Student: What surface does this binder cover?

Tutor: A patch of strands and loops on a DUF427 domain-containing protein, mixing aromatic, polar and charged side chains. The 76-residue minibinder lays its third helix across it. All structures and binding outcomes here come from computation, not measurement.

Student: Here is the target: MTSTQGHQGHTGQTGHTGHRITVEPGTEHVRVVHDGQVLAESRRPIVLRETGCPVRYYLPPEDVRTDLLTASDTRTHCPFKGDASYWSLPDAADLVWAYPDPKPEVAPIKDRFCFYETETVTG

And the starting binder: MNYEKIIEIIAVLRAILTTEKQLKILFKIMEKLLKRMKKEGAEKEDILELKFLMDESRKDLTAAKRREERERRRRQ

A model of the two together, with the target as the first chain:
């Protein structure tokens, strides 16, 4: 909700920093490598920007080596994005997550995989 | 009680701290803060923001563990 005065924490009517999320199609070339193995590579990320977070890239499942991943029993809940499911490698627990049923505000990330450590291939 | 400033500080620490040990300590601090906030009836928005930061810190911990394991393997 917008206020009559800015959101920089000045004058007392904006007592809280709003939690903001944007999701947009990106053109970045993103690659995920683990121990020399390419786990994912995509030029079609959904770019998620969120208050207090570095940029996250949500990758289409067809660009991810899901054949190398094992579903985890780990579940977490983000109050702003929904319930996350996780996947693992044998030596890297819960290295990737997805939101199968995300909240409407972030619907474009549905079923896309996000890895914590990604590299942008500069071209 | 107004927890907004404390939550902002925690968010900054989460962004700065990078080692598994540091992040584990931060996570324990967040757990204690959440308990206090619930007990004192903190604002709903503050509780939600801290829970979000705790969820993100789980991902940070996973990344730190992986990074430190890689560094150990390179030295051997």
């Amino acid at each position: 909700m917008t206020s009559t005065q800015g959101h920089q924490g000045h004058t007392g009517q904006t007592g809280h920093t709003g939690h903001r999320i944007t999701v947009e199609p990106g053109t970045e070339h993103v690659r995920v490598v683990h121990d020399g193995q390419v786990l994912a590579e995509s030029r079609r990320p959904i770019v998620l920007r969120e208050t207090g977070c570095p940029v996250r890239y949500y990758l289409p499942p067809e660009d991810v080596r899901t054949d190398l991943l094992t579903a985890s029993d780990t579940r977490t809940h983000c109050p702003f994005k929904g319930d996350a499911s996780y996947w693992s490698l044998p030596d890297a627990a819960d290295l990737v997550w997805a939101y199968p049923d995300p909240k409407p505000e972030v619907a474009p990330i549905k079923d896309r995989f996000c890895f914590y450590e990604t590299e942008t291939v500069t071209g | 009680m107004n927890y907004e400033k404390i939550i902002e500080i925690i968010a900054v620490l989460r962004a700065i701290l990078t080692t598994e040990k540091q992040l584990k300590i931060l996570f324990k601090i967040m757990e204690k803060l959440l308990k206090r906030m619930k007990k004192e009836g903190a604002e709903k928005e503050d509780i939600l923001e801290l829970k979000f930061l705790m969820d993100e810190s789980r991902k940070d911990l996973t990344a730190a563990k992986r990074r430190e394991e890689r560094e150990r393997r390179r030295r051997q």

Call the best design so far the template. What happens with E49→Y and F52→I together?

Tutor: Predicted affinity is far lower. In the binder's third helix, E49 hydrogen-bonds to target H19, while F52 rests against H19, E50, C53, P79 and F80. The mutant cannot be placed reliably, so its contacts are unknown, and neither change can be blamed alone.

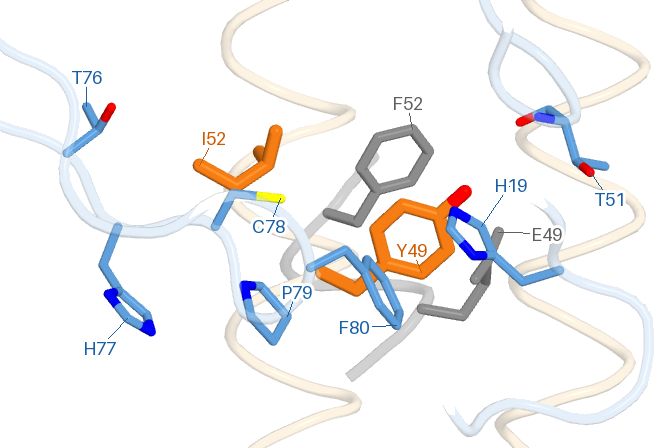
E49→Y and F52→I near target H19, P79 and F80, with old side chains gray, new ones orange and target residues blue. Throughout, dashed lines are the polar contacts of just the one model drawn; a bond that most other predictions lack is treated as absent in the text.

Student: What about E56→K?

Tutor: It is predicted to be very harmful. Binder E56, one turn along, forms salt bridges with target R56 and K81, despite lying near the acidic E50. No dependable binding arrangement emerges with lysine, which plausibly repels both basic partners.

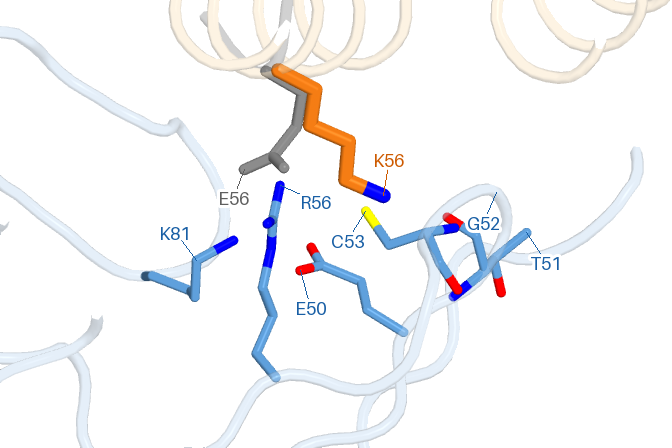
E56→K laid onto the template's pose, beside target E50, R56 and K81.

Student: And R58→Y?

Tutor: That is expected to enhance affinity, and the mutant becomes the template. This third-helix arginine only grazes target T76. Tyrosine lies against T74, T76, Y86 and D94 and hydrogen-bonds to D94. Other contacts shift too, but the ring probably helps by covering unused surface while its hydroxyl finds a partner.

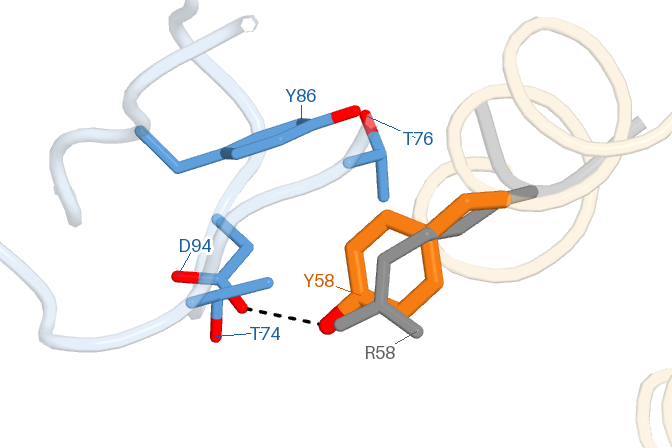
R58→Y with target T74, T76, Y86 and D94.

Student: How does E56→Y fare?

Tutor: Predicted affinity is lower, so glutamate stays. Tyrosine contacts target C53 and P54 and hydrogen-bonds to R56, but gives up both salt bridges. Together with the lysine result, this suggests that the negative charge matters.

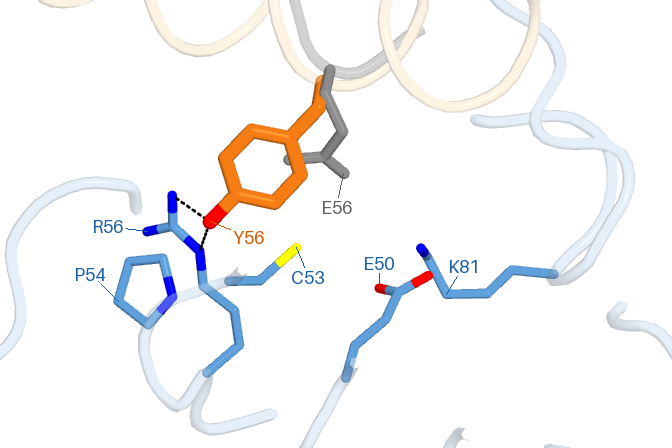
E56→Y with target C53, P54, R56 and K81.

Student: What does K51→E do?

Tutor: It is predicted to be helpful and joins the template. Both side chains reach from the third helix to target P79, while the hydrogen bond from binder E49 to target H19 disappears, as does binder F52's contact with target C78. The contacts do not explain the gain.

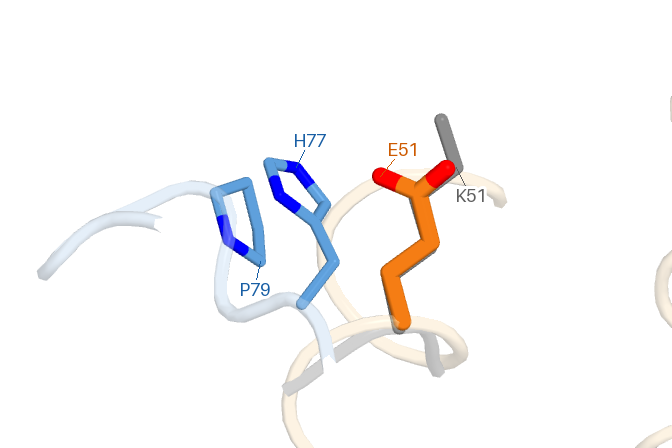
K51→E beside target H77 and P79.

Student: Suppose L48→E comes with R66→I?

Tutor: Predicted affinity is higher, and both are kept. Early in the third helix, glutamate retains leucine's contact with target P79 and adds H16. Farther along, arginine only skims target H34, Y116 and E117, whereas isoleucine settles against A92, L95 and Y116, a largely nonpolar patch suited to it. Binder E45 also gains contact with target H16, and binder R67 a salt bridge with target E117. Either change, or both, could be responsible.

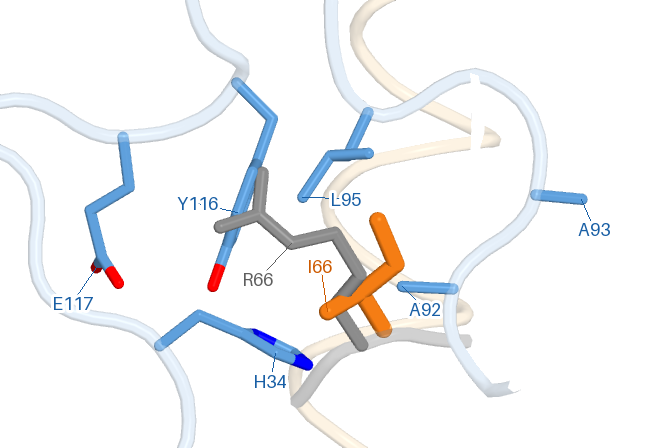
R66→I with target A92, L95 and Y116.

Student: What comes of F52→A?

Tutor: It is predicted to be neutral, and the template stands. Alanine keeps contact with target F80 but loses H19, E50 and C53. Meanwhile binder E49 regains its hydrogen bond to target H19, and binder D55 forms a salt bridge with target K81, which may compensate.

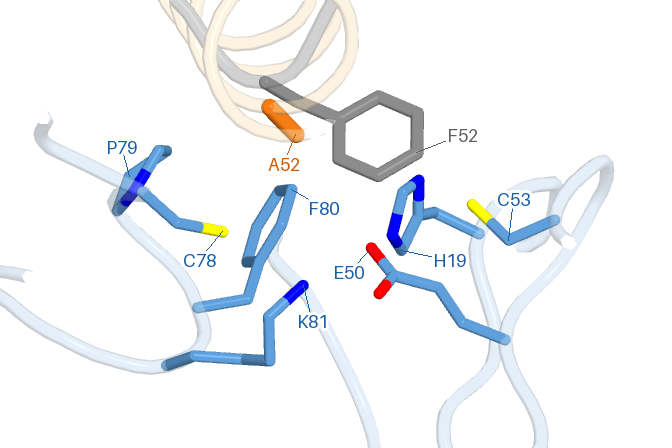
F52→A with target H19, E50, C53 and F80.

Student: And R36→V together with D55→A?

Tutor: Predicted affinity is about the same, so neither is adopted. Binder position 36, in the second helix, has no lasting target contact either way. In the third helix, D55 hydrogen-bonds to target T76 and Y99 and touches H77 and C78, while alanine hardly reaches the surface. Those hydrogen bonds seem dispensable, at least in this pairing.

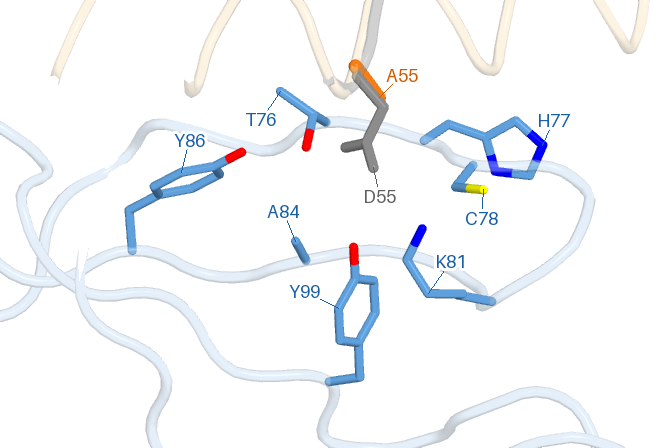
D55→A with target T76, H77, C78 and Y99.

Student: What about D55→Y?

Tutor: It is expected to reduce affinity sharply. Tyrosine contacts target T76, C78, K81 and Y99, and still hydrogen-bonds to Y99. However, binder K59 loses its hydrogen bonds to target Y86 and Y99, and binder T62 leaves target D94. The ring may crowd its neighbours out of position.

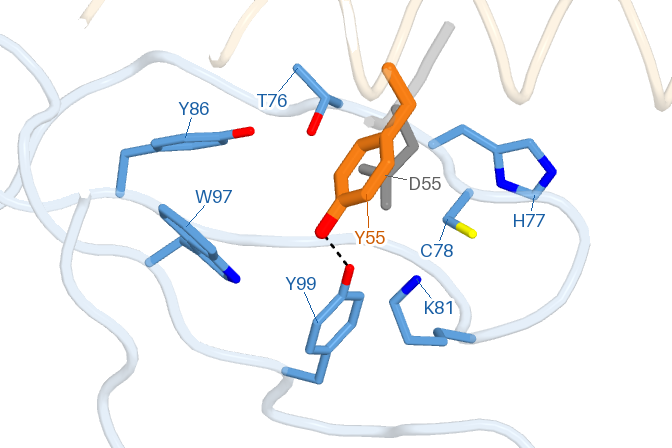
D55→Y with target T76, C78, K81 and Y99.

Student: And D55→F?

Tutor: This is predicted to be strongly deleterious too. Phenylalanine touches the same four residues, while three binder-to-target links vanish: R14 to the backbone of G52, E56 to K81, and K59 to Y86. Since alanine is tolerated and both rings fare badly, bulk is a likelier cause than lost charge.

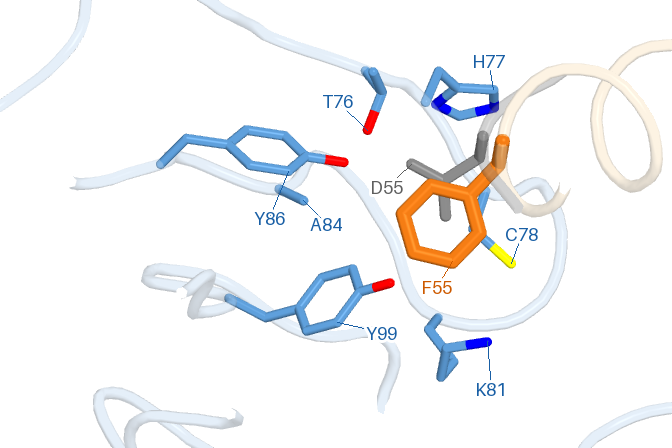
D55→F with target T76, C78, K81 and Y99.

Student: How does G41→S compare?

Tutor: It is predicted to be harmless, but is not retained. This position lies in a binder loop, where neither glycine nor serine steadily touches the target.

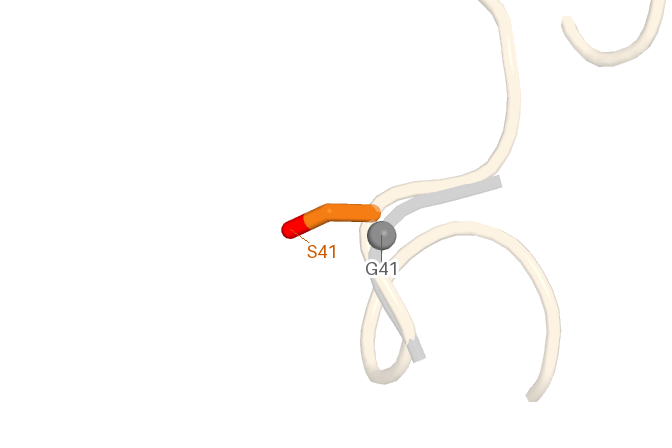
G41→S, with no target residue close enough to draw.

Student: What is the effect of E51→Y?

Tutor: Predicted affinity hardly moves, and glutamate remains. Tyrosine trades contact with target P79 for H77, apparently an even exchange.

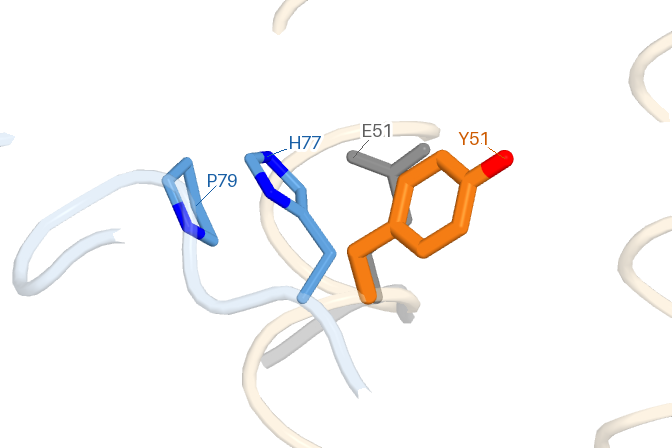
E51→Y beside target H77 and P79.

Student: And K59→E?

Tutor: Predicted affinity is much lower. Binder K59, midway along the third helix, lies against target W97 and hydrogen-bonds to Y86 and Y99. Glutamate keeps the W97 contact and gains a salt bridge with target R56, yet loses both hydrogen bonds. Binder R14 and E56 also lose their links to target G52 and K81, respectively. One new charge pair apparently cannot replace that network.

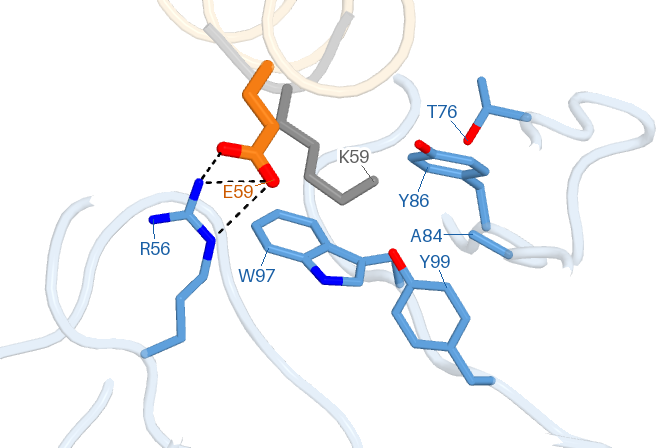
K59→E with target R56, Y86, W97 and Y99.

Student: What happens with M1→T?

Tutor: Affinity is expected to stay level, so the template is unchanged. Neither residue at the binder's amino terminus makes a persistent target contact.

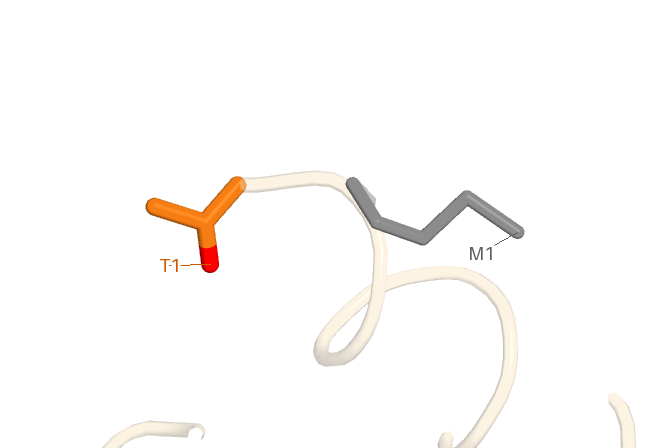
M1→T, with the old binder laid onto the new pose and no target residue near enough to draw.

Student: How about D46→A plus T62→S?

Tutor: The pair is predicted to be neutral and is left out. Both sit in the third helix. Position 46 holds no regular target contact before or after, and serine, small and polar like threonine, preserves the contact with target D94.

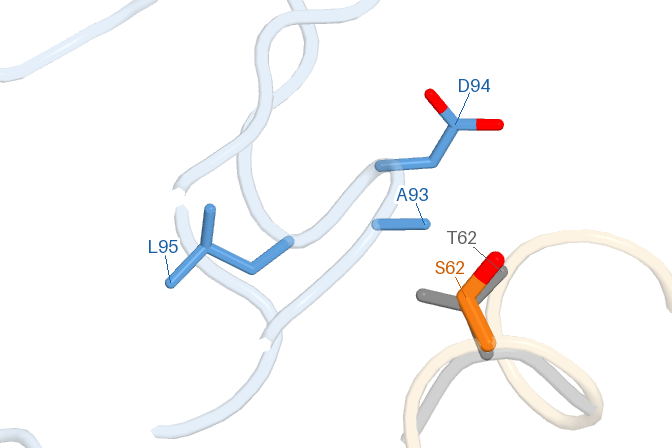
T62→S beside target A93, D94 and L95.

Student: What does Y3→F give?

Tutor: Much the same predicted affinity, so tyrosine stays. The change removes a hydroxyl from the binder's first helix, where neither ring consistently engages the target.

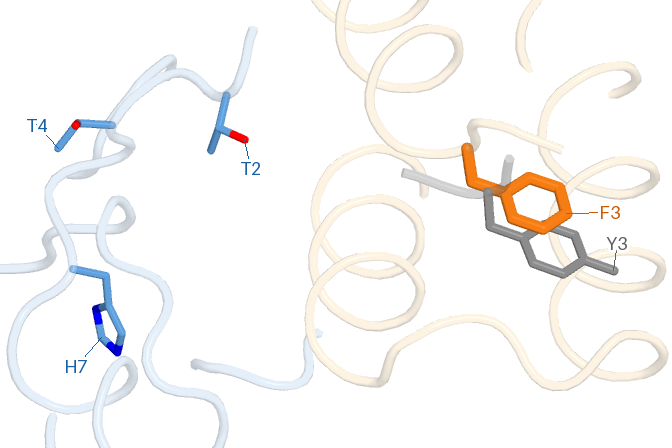
Y3→F with target T2, T4 and H7.

Student: And E40→R?

Tutor: It is predicted to be harmless, without displacing the template. The charge reverses in the binder's second helix, but neither side chain has a stable partner on the target.

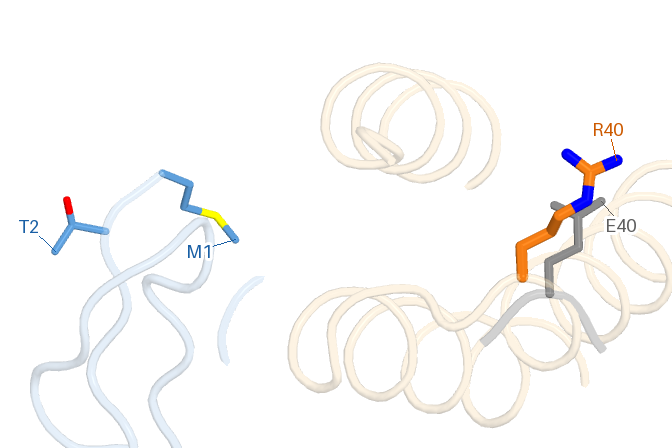
E40→R with target M1 and T2.

Student: What about K59→W with R73→F?

Tutor: Together they are expected to reduce affinity greatly. Tryptophan lies against target R56 and W97 but lacks lysine's hydrogen bonds to Y86 and Y99. Near the third helix's end, binder R73 forms salt bridges with target D35 and D91, whereas phenylalanine finds no lasting contact. Binder T62 and R67 also lose their links to target D94 and E117. Both changes remove polar interactions, and their costs cannot be separated.

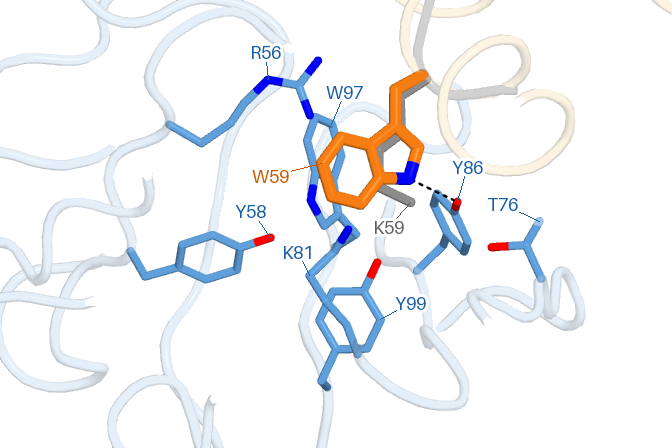
K59→W with target R56, Y86, W97 and Y99.

Student: Which design comes out best overall?

Tutor: The template carrying L48→E, K51→E, R58→Y and R66→I, with far higher predicted affinity than the start. Its sequence is: MNYEKIIEIIAVLRAILTTEKQLKILFKIMEKLLKRMKKEGAEKEDIEELEFLMDESYKDLTAAKIREERERRRRQ

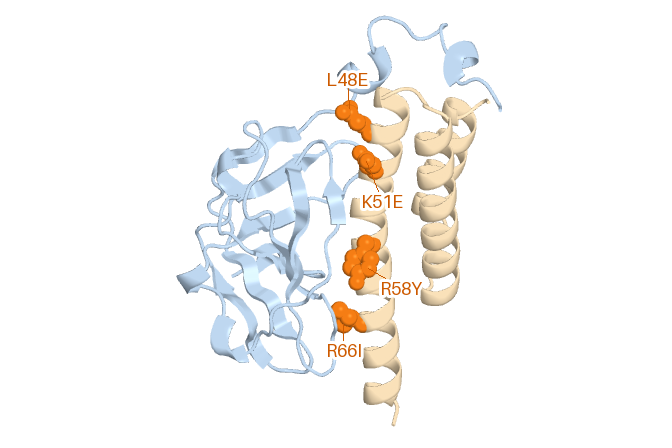
The final complex, with the target pale blue, the binder pale orange and side chains that differ from the start as orange spheres.

Student: So what does this target want from a binder?

Tutor: The predictions favor a helix with an acid at position 56 facing target R56 and K81, a tyrosine at 58 covering target T74, T76, Y86 and D94, and a lysine at 59 reaching target Y86, W97 and Y99. They prefer glutamate to lysine at 51, where tyrosine does about as well as glutamate. They also favor, as a pair, glutamate at 48 beside target H16 and P79 and isoleucine at 66 on the nonpolar patch. Binder arginines 67, 70 and 73 meet target acids, though none is tested alone.

The things to avoid are lysine or tyrosine at binder position 56, charge reversal at 59, and aromatic rings at 55, where a small side chain seems to fit. Position 52 tolerates alanine despite phenylalanine's broad contacts, and the changes away from the interface make little predicted difference.